Side chains at the interface of a minibinder and arginine decarboxylase

The starting design is a 63-residue minibinder with two helices joined by a loop, modelled against arginine decarboxylase from Sulfoacidibacillus.

Target sequence: MTFIHDIQEGVRHGIELEETSSETCICSVVTHEVTMYCNTLDDTETLHREIPEIAQHALIGVIFSRVPLHSFAVSETTRGVLHGLVCAGLDVSYVTRSVSQGIREALSLYDRYSPEMEQAIHQGVQQALRDLGMKRLEDDQALDLPGYFVNQTATFGLARF

Starting binder sequence: DAARSREEGRRVYRLYRALLYLAKQQSGDPVSPELRQLIFDIMLPILRRLKRENRERRRRRRR

Computed backbone of the complex, before any changes:
Amino acid sequence: MTFIHDIQEGVRHGIELEETSSETCICSVVTHEVTMYCNTLDDTETLHREIPEIAQHALIGVIFSRVPLHSFAVSETTRGVLHGLVCAGLDVSYVTRSVSQGIREALSLYDRYSPEMEQAIHQGVQQALRDLGMKRLEDDQALDLPGYFVNQTATFGLARF
Amino acid sequence: DAARSREEGRRVYRLYRALLYLAKQQSGDPVSPELRQLIFDIMLPILRRLKRENRERRRRRRR
Repeated sequence: MTFIHDIQEGVRHGIELEETSSETCICSVVTHEVTMYCNTLDDTETLHREIPEIAQHALIGVIFSRVPLHSFAVSETTRGVLHGLVCAGLDVSYVTRSVSQGIREALSLYDRYSPEMEQAIHQGVQQALRDLGMKRLEDDQALDLPGYFVNQTATFGLARF
Repeated sequence: DAARSREEGRRVYRLYRALLYLAKQQSGDPVSPELRQLIFDIMLPILRRLKRENRERRRRRRR
């Protein structure tokens, strides 16, 4: 059994350490916990394989915290995972689908997945891409399918620049 | 080996978590965002250095 479950407790506890257990700290707490966890892994292949589980365990930590699971909490968790993965050295443009999948799976596991929550995931991805200087955020999300701009100059994110 | 490197990293991560617990225990107050950031800023480079040293150790064994 891996220690990836420590992400859950780290996120839950980090939120509850804050003054109000407010949803405003979620992105920062998740960023820190994901960054620290990813830096315990020795190889990039293992990290890439674990991305959906990392995202899943981060959201489960939020679910078990005192903060209500509103769409903003889901958005901020998604945003925090992406920031943490980038801090760990990954390219945000290559990991958004895996992160979204992990969040979606955690929501489904706790019977909380809905069109509203799907939109919250999308908003979290968009905000993370904005934070990181990605200029074509809407086009990337609208073209989640290959065949448009997935791997070429039209993906004007950090990976190209 | 890879298993030993992960265990060393896990110990640094647990120390990071322990520092957060101690900060709350000592003050009796919630941990401020600034203090959490400070602890993170201290501990991340330690973890990164350990990771780098383990990679160098593996390369040196081939000489």

The binder's first helix lies along the target from Phe3 to Leu17 and also reaches Glu33 and Met36. Its loop meets target Leu17 to Glu19, and its second helix follows the target from Ser28 to Asp42. All structures here are computed, as is every verdict on whether an edit strengthens, weakens or maintains binding; nothing is measured. Each design is a binder edit made on the current lead and compared with it, and the starting design is the lead until another outperforms it.

Problem: What does Y21V do in the first helix?

Solution: Predicted binding is about unchanged. Binder Tyr21 rests against target His13, which the shorter valine only grazes, suggesting that this contact contributes little.

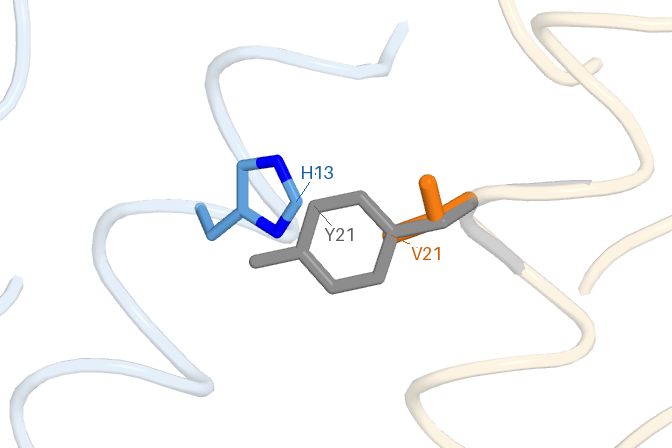
Y21V near target His13, with the old side chain gray, the new one orange and target residues blue, as in all close-ups. In every panel, a dashed line is a polar contact in that particular model; some don't hold up in repeat predictions, and the text doesn't count them.

Problem: How does Y21H, which keeps a ring there, compare?

Solution: It scores level with the current lead. Histidine also only brushes target His13, so close contact again looks optional.

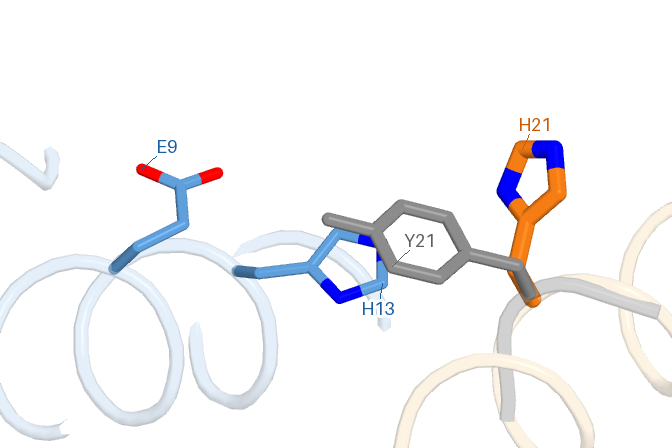
Y21H with target Glu9 and His13.

Problem: What follows from L44T in the second helix?

Solution: The design is a poorer predicted binder. Binder Leu44 nestles against target Thr35, Met36 and Asn39, while threonine keeps only faint contact with the last two. Binder Met43 now meets target Met36, but apparently cannot make up for the lost hydrophobic bulk.

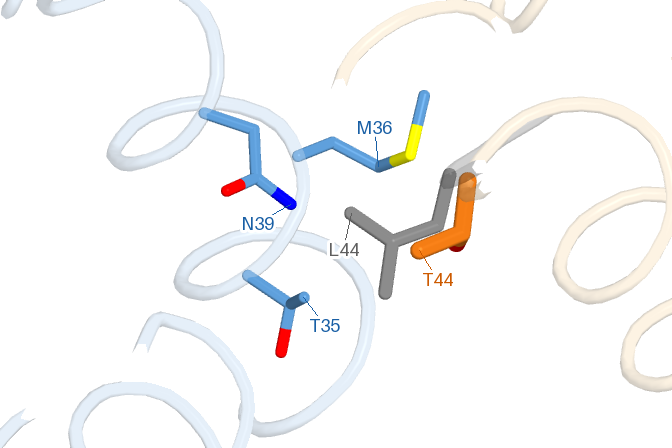
L44T with target Thr35, Met36 and Asn39.

Problem: How does Y13T fare in the first helix?

Solution: It holds even in silico. Binder Tyr13 contacts target Phe3, Asp6 and Met36, and hydrogen-bonds to Glu33 and the Asp6 backbone. Threonine keeps only Met36, and binder Tyr16 also loses its hydrogen bond and packing with target Glu33. The contacts do not explain why so much loss is tolerated.

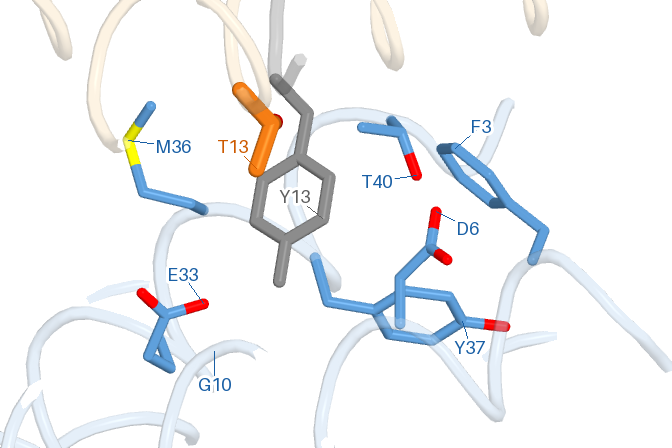
Y13T with target Phe3, Asp6, Glu33 and Met36.

Problem: What happens with P30M in the loop?

Solution: Modelled binding stays much the same. Binder Pro30 lies against target Glu18 and Glu19, and methionine retains only Glu19. Proline's rigid ring seems dispensable here.

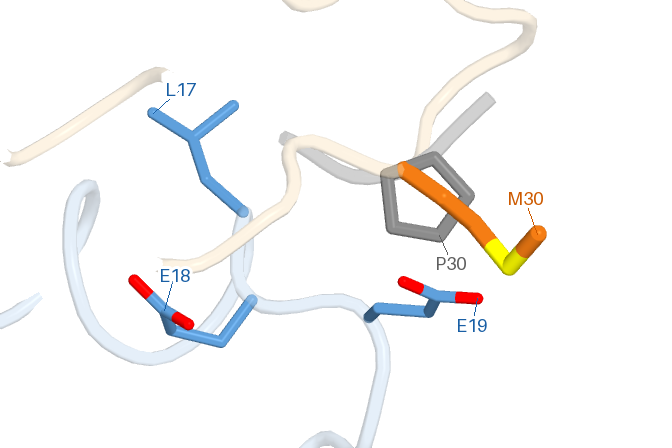
P30M with target Leu17, Glu18 and Glu19.

Problem: What is the effect of Y16L in the first helix?

Solution: The design is predicted to bind far worse. Binder Tyr16 touches target Glu33 and Met36 and hydrogen-bonds to Glu33; with leucine, the binder cannot be placed reliably. Since that bond disappears harmlessly in Y13T, the ring's size and flat shape may matter more than its hydroxyl.

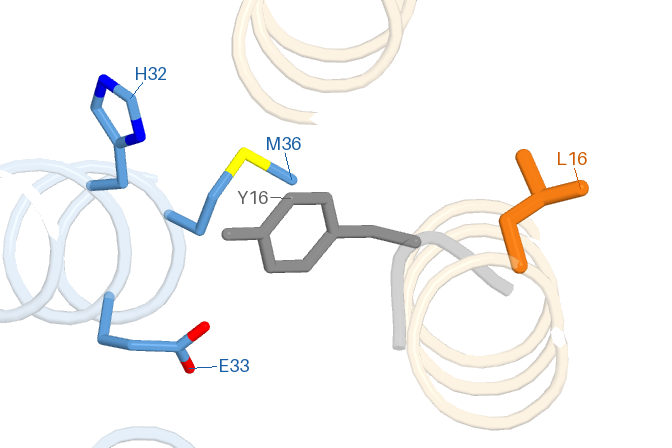
Y16L laid onto the earlier pose, with target His32, Glu33 and Met36.

Problem: How does L47E affect the second helix's contacts?

Solution: The modelled interface deteriorates. Binder Leu47 covers target Met36, Asn39 and Thr40, and glutamate loses Thr40. Binder Tyr16 also lets go of target Glu33, and binder Arg36 loses its hydrogen bond to target His32. A carboxylate is probably costly to bury beside methionine.

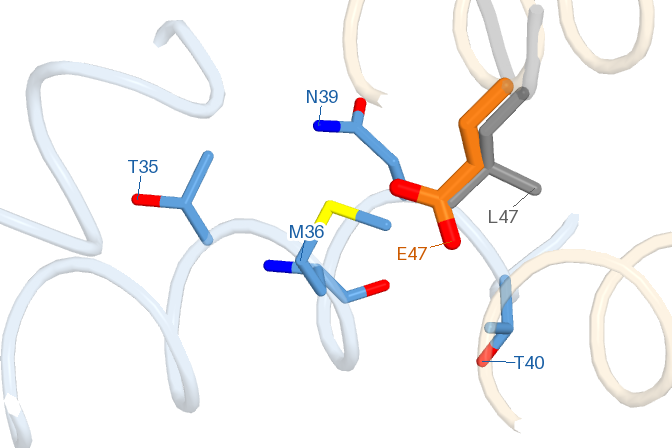
L47E with target Met36, Asn39 and Thr40.

Problem: What comes of R17Y in the first helix?

Solution: It scores far below the current lead. Binder Arg17 lies over target Glu9 and Gly10, while the tyrosine design has no dependable bound arrangement. A flexible, positive side chain plausibly suits this acidic stretch better than a rigid, neutral ring.

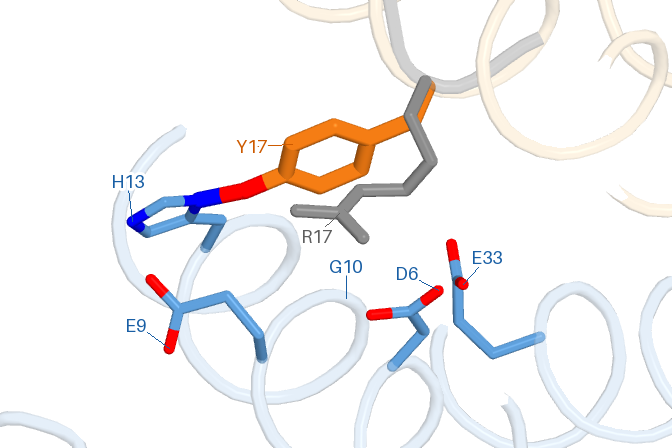
R17Y with target Asp6, Glu9, Gly10 and Glu33.

Problem: What does S5A do near the binder's N-terminus?

Solution: The prediction hardly moves. Binder Ser5 hydrogen-bonds to target Asp42, whereas alanine has no lasting contact. Water may readily replace such a peripheral bond.

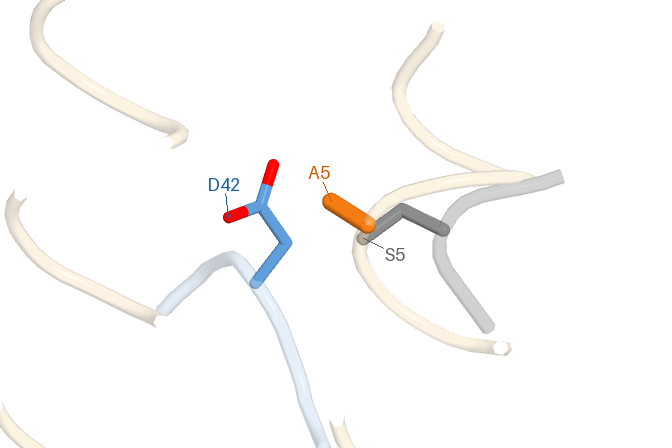
S5A with target Asp42.

Problem: How does R36H fare in the second helix?

Solution: It performs comparably in silico. Binder Arg36 forms a salt bridge with target Glu18, hydrogen-bonds to Ser28 and His32, and leans on Val29 and His32. Histidine hydrogen-bonds to Glu18 and touches both it and His32, which appears to be enough.

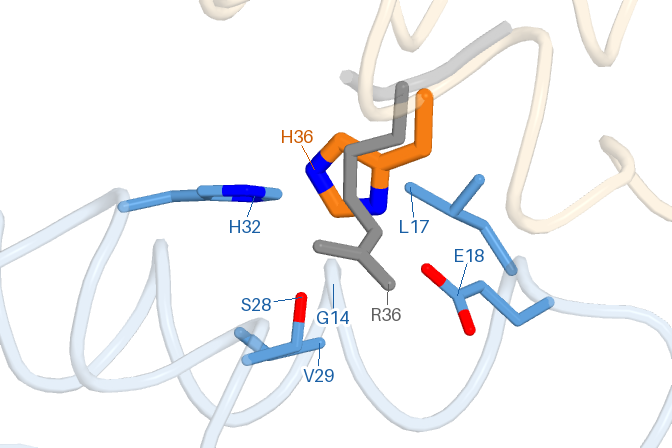
R36H with target Glu18, Ser28, Val29 and His32.

Problem: And R36I at the same position?

Solution: This design is a much poorer predicted binder. No trustworthy complex emerges to replace the arginine's network. Unlike arginine and histidine, isoleucine cannot donate a side-chain hydrogen bond to target Glu18, a likely reason for the difference.

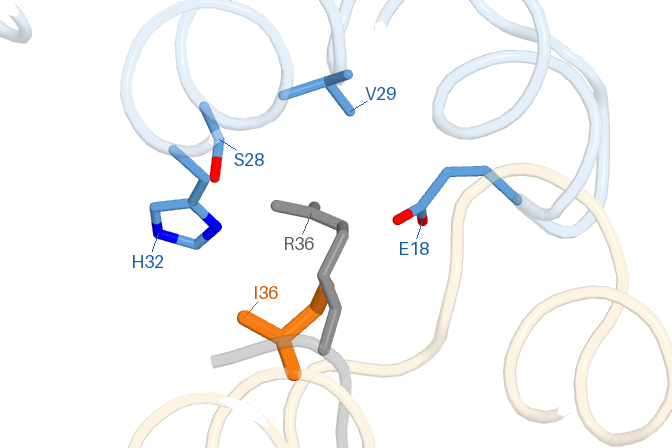
R36I laid onto the earlier pose, with target Glu18, Ser28, Val29 and His32.

Problem: What does Y13E do in the first helix?

Solution: It underperforms heavily in silico. Binder Tyr13 bonds to target Glu33 and the Asp6 backbone, but with glutamate the binder's placement becomes uncertain. Because small, neutral threonine is tolerated, repulsion from those acidic residues is a likelier cause than loss of the ring.

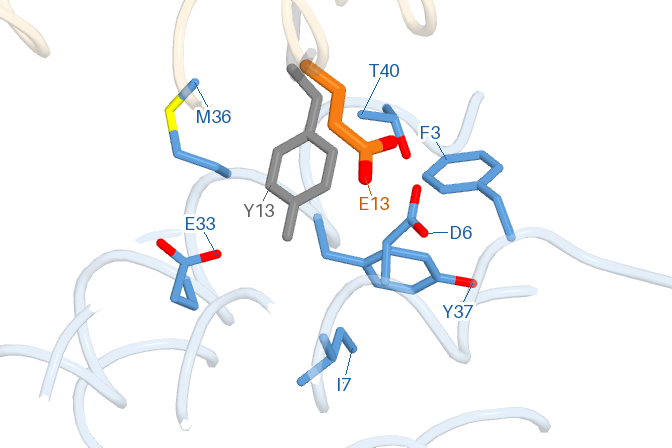
Y13E laid onto the earlier pose, with target Asp6, Glu33 and Met36.

Problem: What changes with G9S in the first helix?

Solution: The design scores alongside the current lead. Binder Gly9 scarcely reaches target Thr40, and serine settles against it, but this small addition seems insufficient to matter.

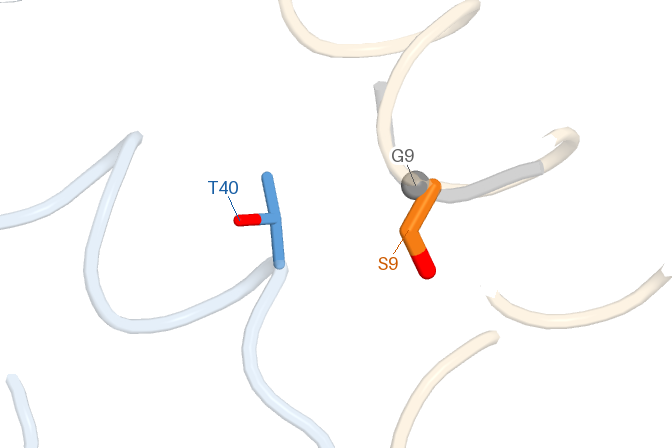
G9S with target Thr40.

Problem: How does R55K compare, late in the second helix?

Solution: Predicted binding is preserved. Binder Arg55 only skims target Asp42, so there is presumably little to lose when lysine keeps the charge but makes no stable contact.

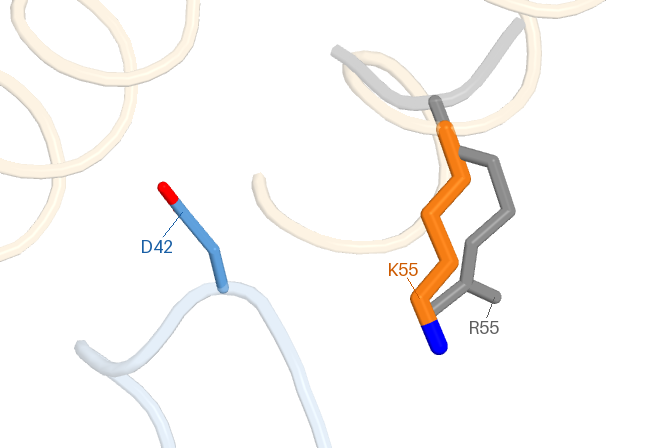
R55K with target Asp42.

Problem: What results from F40S in the second helix?

Solution: The modelled interface deteriorates sharply. Binder Phe40 sits against target His32, Thr35 and Met36, while serine merely grazes His32 and Met36. Binder Arg36 also loses its hydrogen bonds to target Ser28 and His32. New bonds from binder Arg36 and Arg55 to the target backbone apparently cannot offset the missing ring.

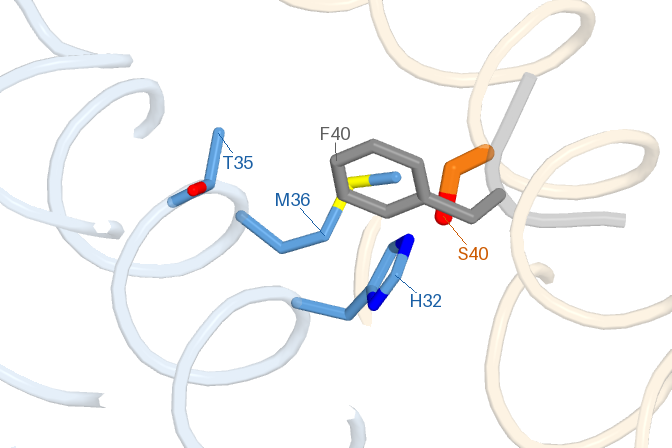
F40S with target His32, Thr35 and Met36.

Problem: What does the charge reversal R6E do in the first helix?

Solution: It makes no clear computed difference. Binder Arg6 lightly touches target Thr40 and Asp42, as does glutamate, which also brushes Leu41. Such loose contact probably leaves the charge in solvent.

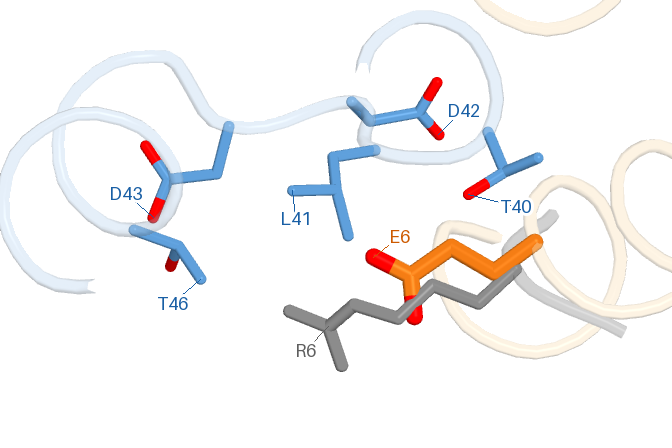
R6E with target Thr40, Leu41 and Asp42.

Problem: How does R14H fare in the first helix?

Solution: It is about as good a predicted binder. Binder Arg14 hardly meets target Asp6, and histidine hydrogen-bonds to it. Binder Tyr16 meanwhile stops resting against target Glu33, and no net benefit appears.

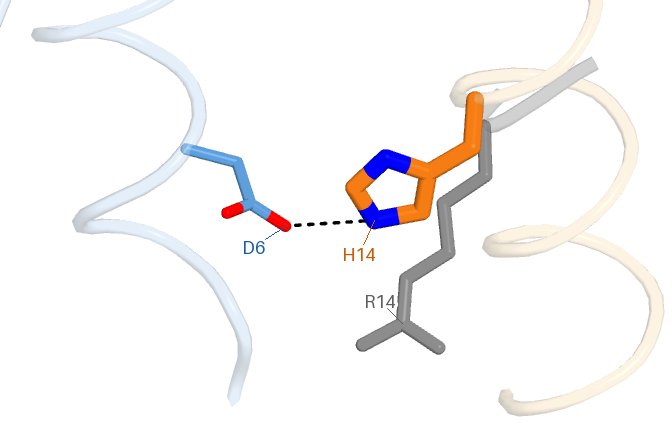
R14H with target Asp6.

Problem: What happens with G9Y in the first helix?

Solution: The design outperforms the current lead in silico and replaces it. Where glycine scarcely reaches target Thr40, tyrosine lies against it and hydrogen-bonds to Asp42. Binder Arg48 and Lys51 gain hydrogen bonds to target Asn39, though binder Leu47 loses target Met36 and Thr40, and binder Arg36 its bond to target His32. Serine also touches Thr40 without benefit, so tyrosine's greater bulk and reach probably count.

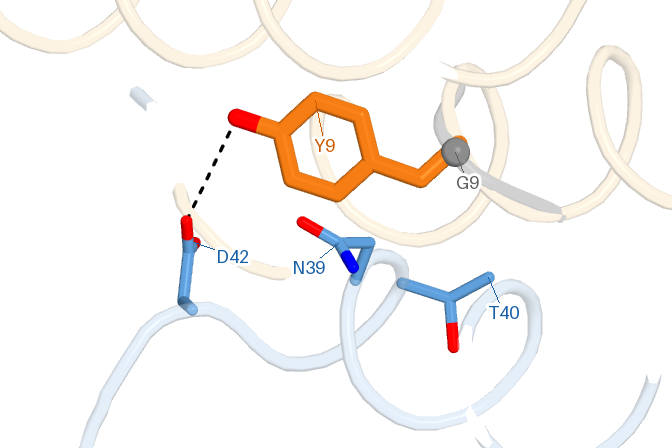
G9Y with target Asn39, Thr40 and Asp42.

Problem: What does Y13W do on top of G9Y?

Solution: The modelled interface improves, and this becomes the current lead. Tryptophan keeps tyrosine's contacts with target Asp6 and Met36 and its hydrogen bond to Glu33, and adds Ile7 and Tyr37. The bond to the target's Asp6 backbone passes to binder Arg17, and binder Leu47 regains target Met36. Binder Tyr16 and Tyr21 lose target Glu33 and His13, respectively. The larger, uncharged ring likely fills a hydrophobic recess more fully.

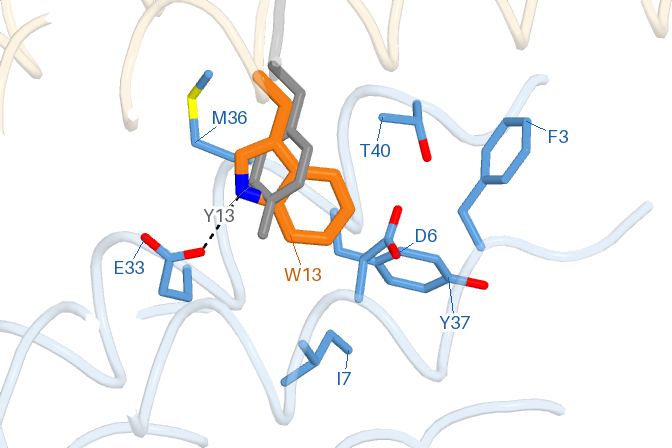
Y13W with target Asp6, Ile7, Glu33, Met36 and Tyr37.

The best design overall carries G9Y+Y13W. It is predicted to bind better than the start, with a confidently modelled interface.

Final binder sequence: DAARSREEYRRVWRLYRALLYLAKQQSGDPVSPELRQLIFDIMLPILRRLKRENRERRRRRRR

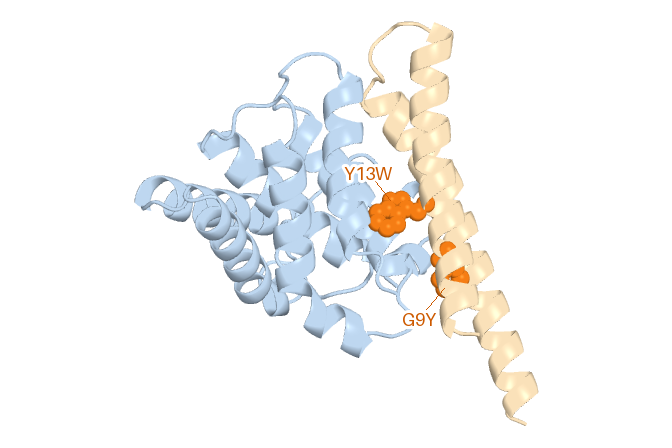
The final complex, with the target pale blue, the binder pale orange and the side chains of G9Y+Y13W as orange spheres.

For this target, the predictions favor covering Met36 and its neighbours with large hydrophobic or aromatic side chains: binder Trp13, Tyr16, Phe40, Leu44 and Leu47. Trp13 extends that cover to target Ile7 and Tyr37 while bonding to Glu33. Binder Tyr9 adds bulk against target Thr40; its bond to Asp42 is absent from the final model and so is less certain.

Around this core, the predictions favor polar partners for the target's acids. Binder Arg17 forms a salt bridge with target Glu33 in the final model, and binder position 36 suits a hydrogen-bond donor, arginine or histidine, facing target Glu18. Binder positions 5, 6, 14, 21, 30 and 55 tolerate the edits tried.

On the same computed evidence, avoid negative charge at binder positions 13 and 47, small polar residues at 40 and 44, leucine at 16, tyrosine at 17 and isoleucine at 36.